Student: The target is an HU family DNA-binding protein from Acetobacteraceae.

Target sequence: MSKALIIETIKSNIEITGVEATRLAGEILGALRDELVREGRLGLPEIGSLTVRERAARSGFNPRTQEKIKIKAGVAFKFRPSVSMKTDAHASLKKAKRKAAKG

Starting minibinder: MLSREERRERIRRIRFLIRLLQILAKRLIRKLREAQKSGNEEAARRARKELKEVMKLLKKISKKSGFKDSDFFERFFRIFKKA

Folding the sequences together gives this model.
Amino acid sequence: MSKALIIETIKSNIEITGVEATRLAGEILGALRDELVREGRLGLPEIGSLTVRERAARSGFNPRTQEKIKIKAGVAFKFRPSVSMKTDAHASLKKAKRKAAKG
Amino acid sequence: MLSREERRERIRRIRFLIRLLQILAKRLIRKLREAQKSGNEEAARRARKELKEVMKLLKKISKKSGFKDSDFFERFFRIFKKA
């Protein structure tokens, strides 16, 4: 879904074949993924930012067995939308509600 | 003929595309530097060629969209032209 939107945006703004736009879109997506993994964050103006945090390993307790267990370290991803993204999304939802109510 | 709303949306898409290409360029610069450090001449040549293509696209889109030149943008391209 998102790849198709990127391809469409490229083709709308650059004189390029569909094959070349598809290849470029794939490289862009790979670069976004790599940036997030390597830097632990990815900022996309007008959309928001993604961050990666480690969740530490910790000890837990199984209440059924009364045994100690180990909970493995993990990762957490967080998305913080930009102000403009929230504003535009809210306006779009209001417009859709008005349209549905009329009819 | 484009409405005011459609024109604003098009500008927003162009700005977003420019940002995506800049992120791709950043990745290609990193690949180039890593290849140079490891002595991998083939990887360096490939990364340099791809970076050159991305820079051409960025320049073309910026010119066509009427984007103003910025001091940062010019310095960014000069650094990569030297590499």
């Amino acid at each position: 879904m998102s790849k198709a939107l990127i391809i469409e945006t490229i083709k709308s703004n650059i004189e390029i074949t569909g094959v070349e736009a598809t290849r470029l879109a794939g490289e862009i997506l790979g670069a976004l993924r790599d940036e997030l993994v390597r830097e632990g964050r990815l900022g996309l103006p007008e959309i928001g930012s993604l961050t990666v945090r480690e969740r530490a390993a910790r000890s837990g307790f199984n209440p059924r067995t009364q045994e100690k267990i180990k909970i493995k370290a993990g990762v957490a991803f967080k998305f913080r939308p930009s102000v403009s993204m929230k504003t535009d999304a809210h306006a779009s939802l209001k417009k859709a509600k008005r349209k549905a109510a009329k009819g | 003929m484009l409405s005011r709303e459609e024109r604003r949306e098009r500008i927003r898409r162009i700005r977003f595309l420019i940002r995506l290409l800049q992120i791709l360029a950043k990745r290609l610069i990193r690949k180039l530097r890593e290849a140079q450090k490891s002595g991998n001449e083939e990887a360096a040549r490939r990364a340099r060629k791809e970076l050159k293509e991305v820079m051409k696209l960025l320049k073309k889109i910026s010119k066509k969209s009427g984007f103003k030149d910025s001091d940062f943008f010019e310095r960014f391209f000069r650094i990569f032209k030297k590499a």

Tutor: Every structure and binding effect we discuss is a computational prediction, not a measurement.

Student: What does L17K do to the binder?

Tutor: It is predicted to bind far worse. Leu17, in the binder's first helix, rests against target Ile10, and with lysine there is no reliable pose. A charged group probably suits that greasy contact poorly.

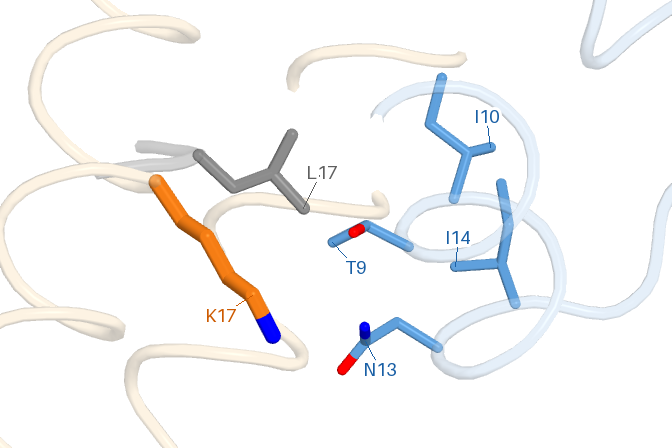
L17K beside target Thr9, Ile10, Asn13 and Ile14, with the old side chain gray, the new one orange and target residues blue. In every panel, a dashed line is a polar contact in that particular model; the discussion ignores those that don't recur across predictions.

Student: And R13K, on the same helix?

Tutor: Predicted binding is about the same. Binder Arg13 only grazes target Thr9, and lysine makes no lasting contact, so little seems at stake. Elsewhere, a salt bridge forms between binder Glu53 and target Arg23, while one between binder Arg15 and target Glu46 disappears.

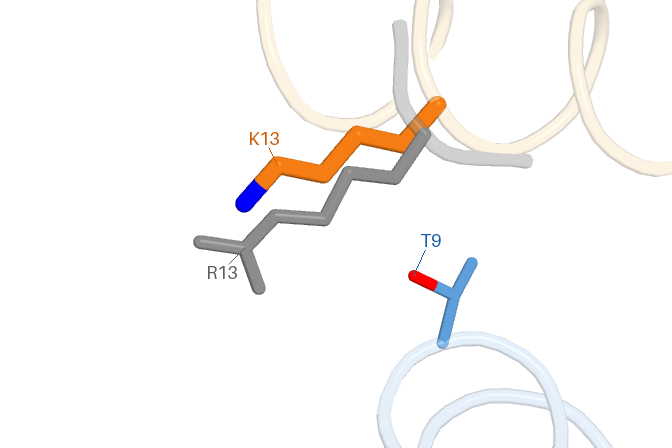
R13K beside target Thr9.

Student: What about K60R, in the second helix?

Tutor: It is computed to be neutral. Binder Lys60 has no stable contact, whereas arginine hydrogen-bonds to the backbone of target Glu15, without evident benefit. The same exchange of salt bridges occurs. The starting design remains our reference, the best so far.

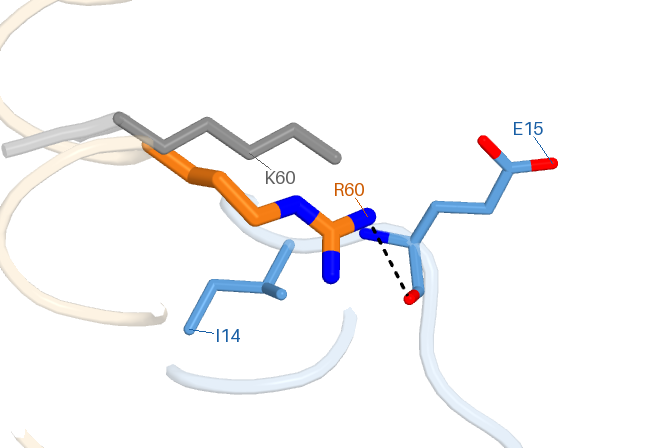
K60R near target Ile14 and Glu15.

Student: How does L24E fare?

Tutor: This substitution is computed to be unfavorable. Leu24, in the binder's first helix, lies against target Glu27 and Ala31, and the variant has no dependable pose. Glutamate plausibly gives up nonpolar packing while bringing like charges together.

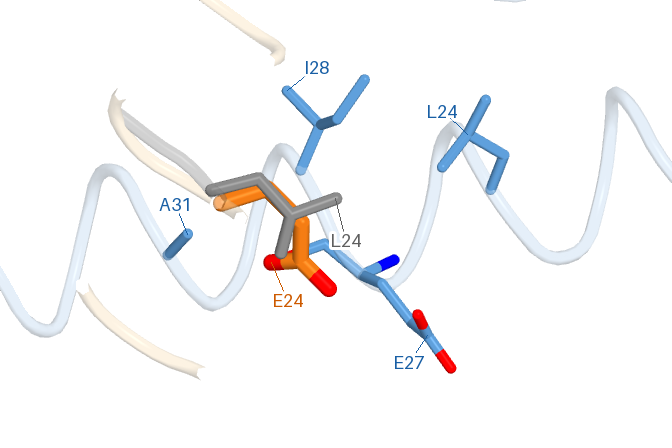
L24E among target Leu24, Glu27, Ile28 and Ala31.

Student: What happens with L20M+R30D, both in the first helix?

Tutor: The pair leaves predicted binding essentially unchanged. Methionine keeps binder Leu20's contacts with target Ile28 and Leu32, as a flexible hydrophobic chain can. Aspartate loses binder Arg30's salt bridge to target Glu35 and its packing on target Arg38, but also removes the like-charge pairing with that arginine. Gains and losses may cancel.

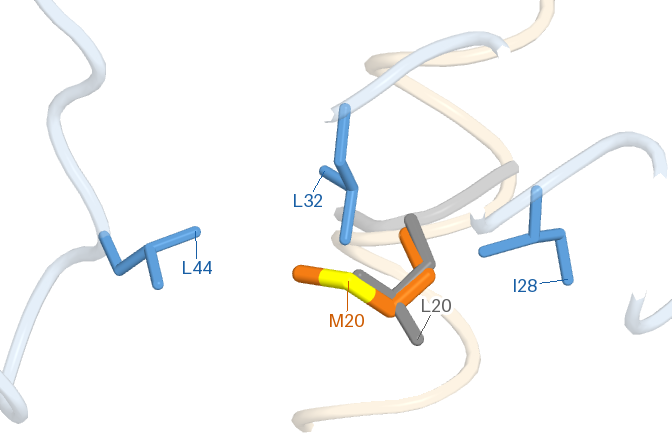
L20M with target Ile28, Leu32 and Leu44.

Student: And L17M+E34L?

Tutor: That variant is predicted to bind worse, and its placement is uncertain. It alters the binder's contact with target Ile10 and removes the charge that lets binder Glu34 pair with target Arg38. Either substitution could be responsible.

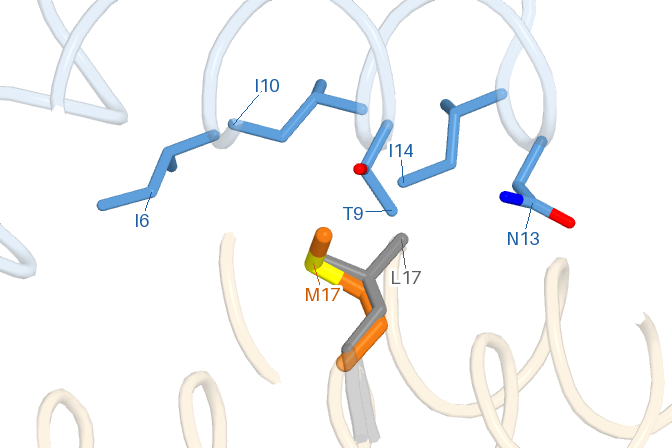
L17M near target Ile6, Thr9, Ile10, Asn13 and Ile14.

Student: What comes of L20I+K60E?

Tutor: It is computed to be strongly unfavorable, with no trustworthy pose. Isoleucine branches close to the backbone and may fit target Ile28 and Leu32 less well than leucine or methionine. But the charge reversal at binder position 60 could also matter, even though its lysine has no lasting contact.

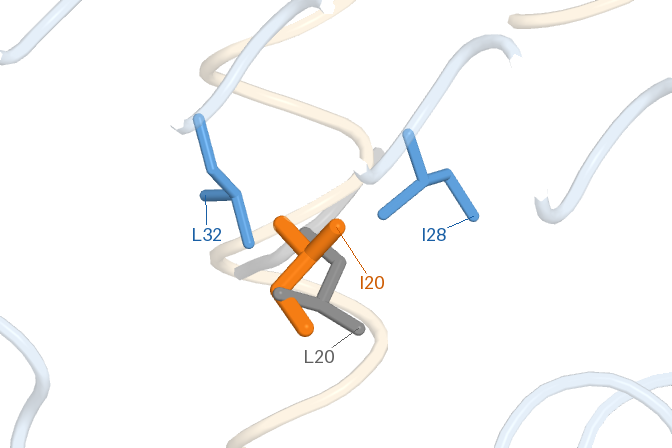
L20I against target Ile28 and Leu32.

Student: How about R13Q?

Tutor: This variant is predicted to bind better and becomes the reference. Where binder Arg13 merely brushes target Thr9, glutamine packs against it and hydrogen-bonds to target Asn13. Since lysine brings no gain, a shorter, neutral amide seems a better match for these polar residues than a long positive chain.

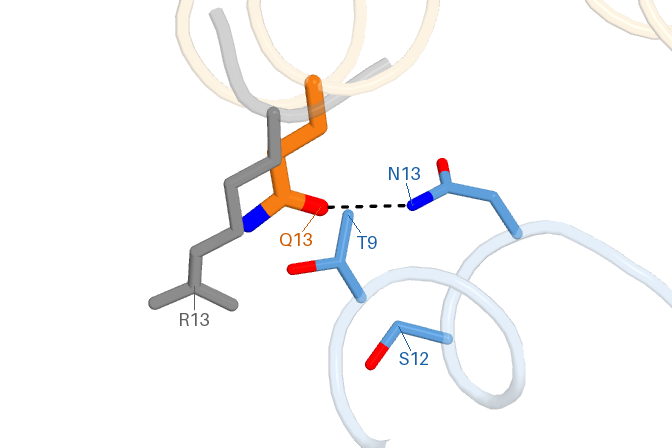
R13Q with target Thr9, Ser12 and Asn13.

Student: With that carried forward, what does L17Q do?

Tutor: It is predicted to bind much worse. In the reference, binder Leu17 nestles against target Thr9, Ile10 and Asn13; with glutamine, no convincing pose emerges. Glutamine is uncharged, so this failure and lysine's together suggest the site needs a nonpolar side chain.

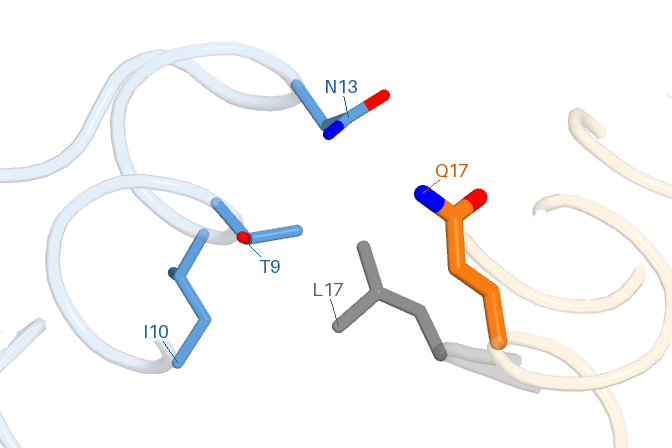
L17Q beside target Thr9, Ile10 and Asn13.

Student: And F73V, in the third helix?

Tutor: Predicted binding hardly moves. Neither phenylalanine nor valine at this binder position holds a contact with the target, which probably explains it.

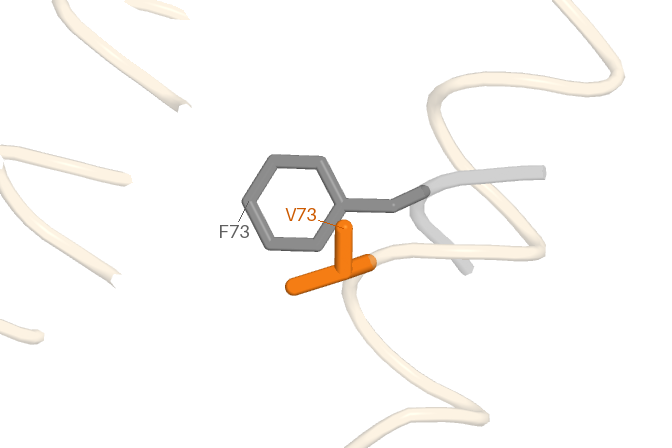
F73V, with no target residue close enough to draw.

Student: What does L21F give?

Tutor: The substitution is computed to be favorable, and it joins Gln13 in the binder we use as reference. Leu21, in the binder's first helix, touches target Leu24. Phenylalanine keeps that contact and also reaches target Ile14 and Ile28, so its broad ring appears to cover this hydrophobic patch more fully.

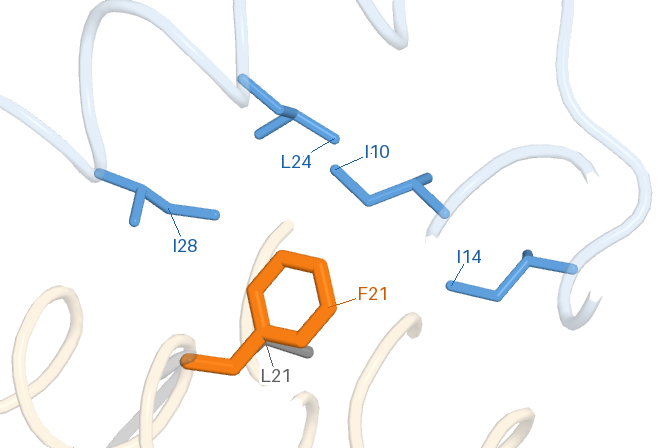
L21F among target Ile10, Ile14, Leu24 and Ile28.

Student: What about K82S?

Tutor: It makes no appreciable difference to predicted binding. Position 82 lies near the end of the binder's third helix, where neither lysine nor serine steadily engages the target.

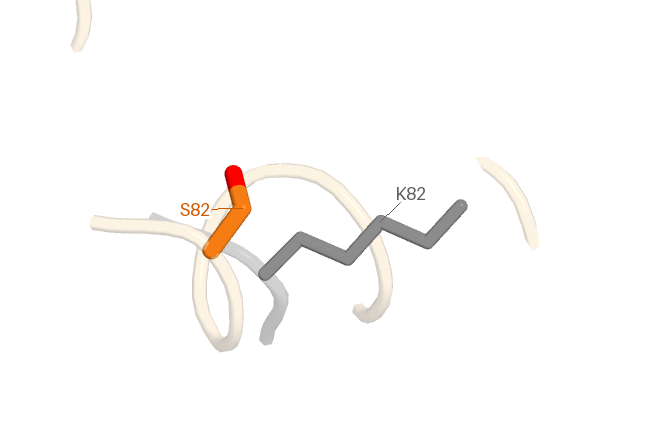
K82S, with the old binder laid onto the new pose and no target residue close enough to draw.

Student: And K64L?

Tutor: The variant is predicted to bind about as well as the reference. Lys64, in the binder's second helix, leans on target Asn13, which leucine only skims. That packing seems to count for little.

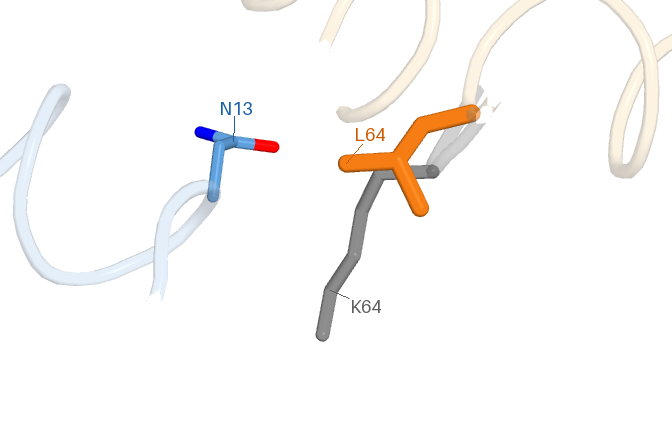
K64L next to target Asn13.

Student: How does L24K turn out?

Tutor: It is computed to be very unfavorable. Binder Leu24's packing on target Glu27 and Ala31 gives way to an unresolved pose. Lysine might seem a natural partner for that glutamate, but both charges fare badly here, suggesting that nonpolar packing is what matters.

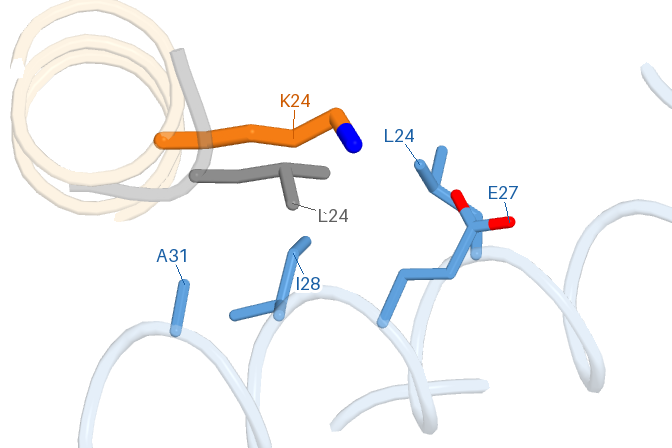
L24K among target Leu24, Glu27, Ile28 and Ala31.

Student: What happens with L57I+I61L, in the second helix?

Tutor: Together they are predicted to bind better, and both enter the reference. Binder Leu57 packs against target Leu24, while its replacement only grazes target Ile14 and Leu24. At binder position 61, leucine rests on target Ile14 just as isoleucine does. These contacts don't explain the gain, and neither substitution can be credited alone.

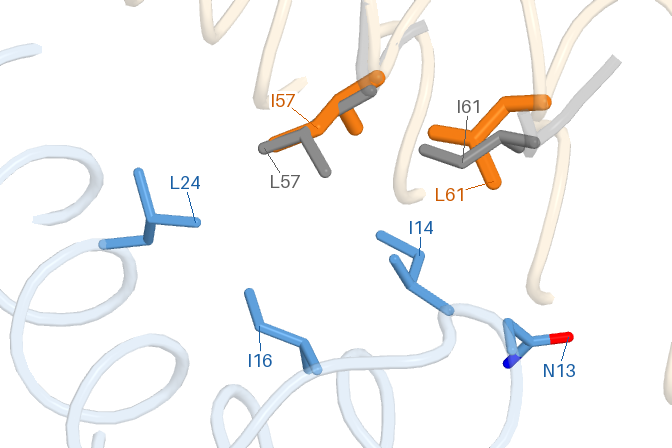
L57I+I61L near target Asn13, Ile14, Ile16 and Leu24.

Student: And L17K+E53D?

Tutor: That combination is predicted to bind far worse. Binder Lys17 hydrogen-bonds to target Thr9 in place of leucine's packing on target Thr9, Ile10 and Asn13. Binder Asp53 touches target Ile14, losing the glutamate's salt bridge to target Arg23 as well as its proximity to like-charged target Glu20. Binder Gln13 also loses its contacts, and binder Leu20 leaves target Ile28. New contacts elsewhere apparently don't compensate. L17K is damaging on its own earlier, making it the likely cause, though E53D may contribute.

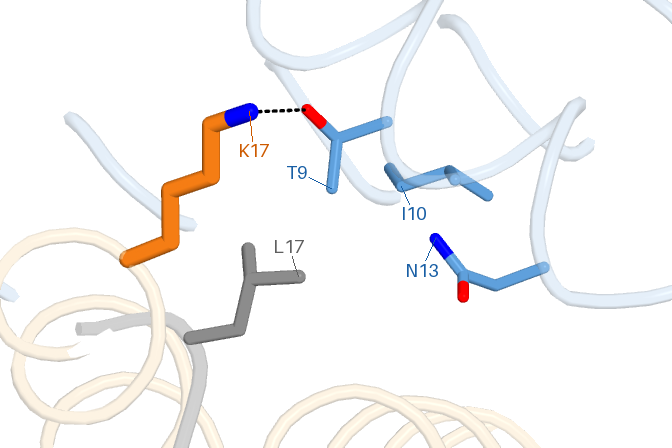
L17K with target Thr9, Ile10 and Asn13.

Student: Which design is best overall?

Tutor: The one carrying R13Q+L21F+L57I+I61L. It is predicted to bind far better than the starting design, and its interface is modelled with confidence.

Final sequence: MLSREERRERIRQIRFLIRLFQILAKRLIRKLREAQKSGNEEAARRARKELKEVMKILKKLSKKSGFKDSDFFERFFRIFKKA

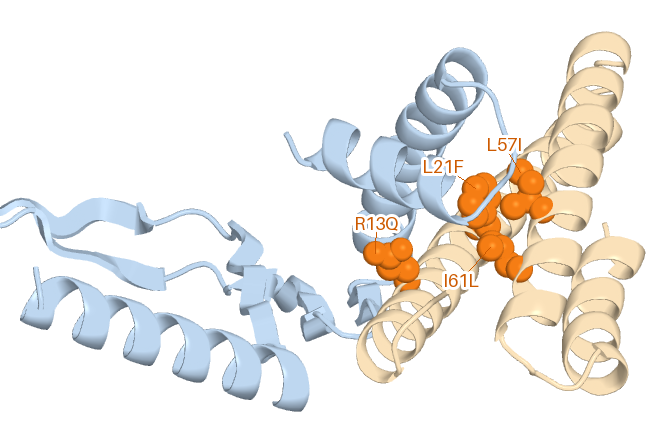
The final complex, with the target pale blue, the binder pale orange and side chains that differ from the start as orange spheres.

Student: So what does this target want from a binder?

Tutor: The predictions favor a hydrophobic face on the binder's first helix: leucine at 17 against target Ile10, leucine or perhaps methionine at 20 against target Ile28 and Leu32, and leucine at 24 over target Ala31. At binder position 21 they prefer phenylalanine, spanning target Ile10, Ile14, Leu24 and Ile28. Binder Phe16 and Ile23 extend this face, though neither is varied.

At the edges, they favor glutamine at binder position 13, bonding to target Asn13, and the binder's Ile57 and Leu61 as a pair near target Ile14. Binder Lys26, Arg27 and Glu53 form modelled salt bridges with target Glu35, Asp34 and Arg23 respectively, but their individual worth is unknown.

The predictions argue against lysine or glutamine at binder position 17 and either charge at 24, even with an oppositely charged target residue nearby.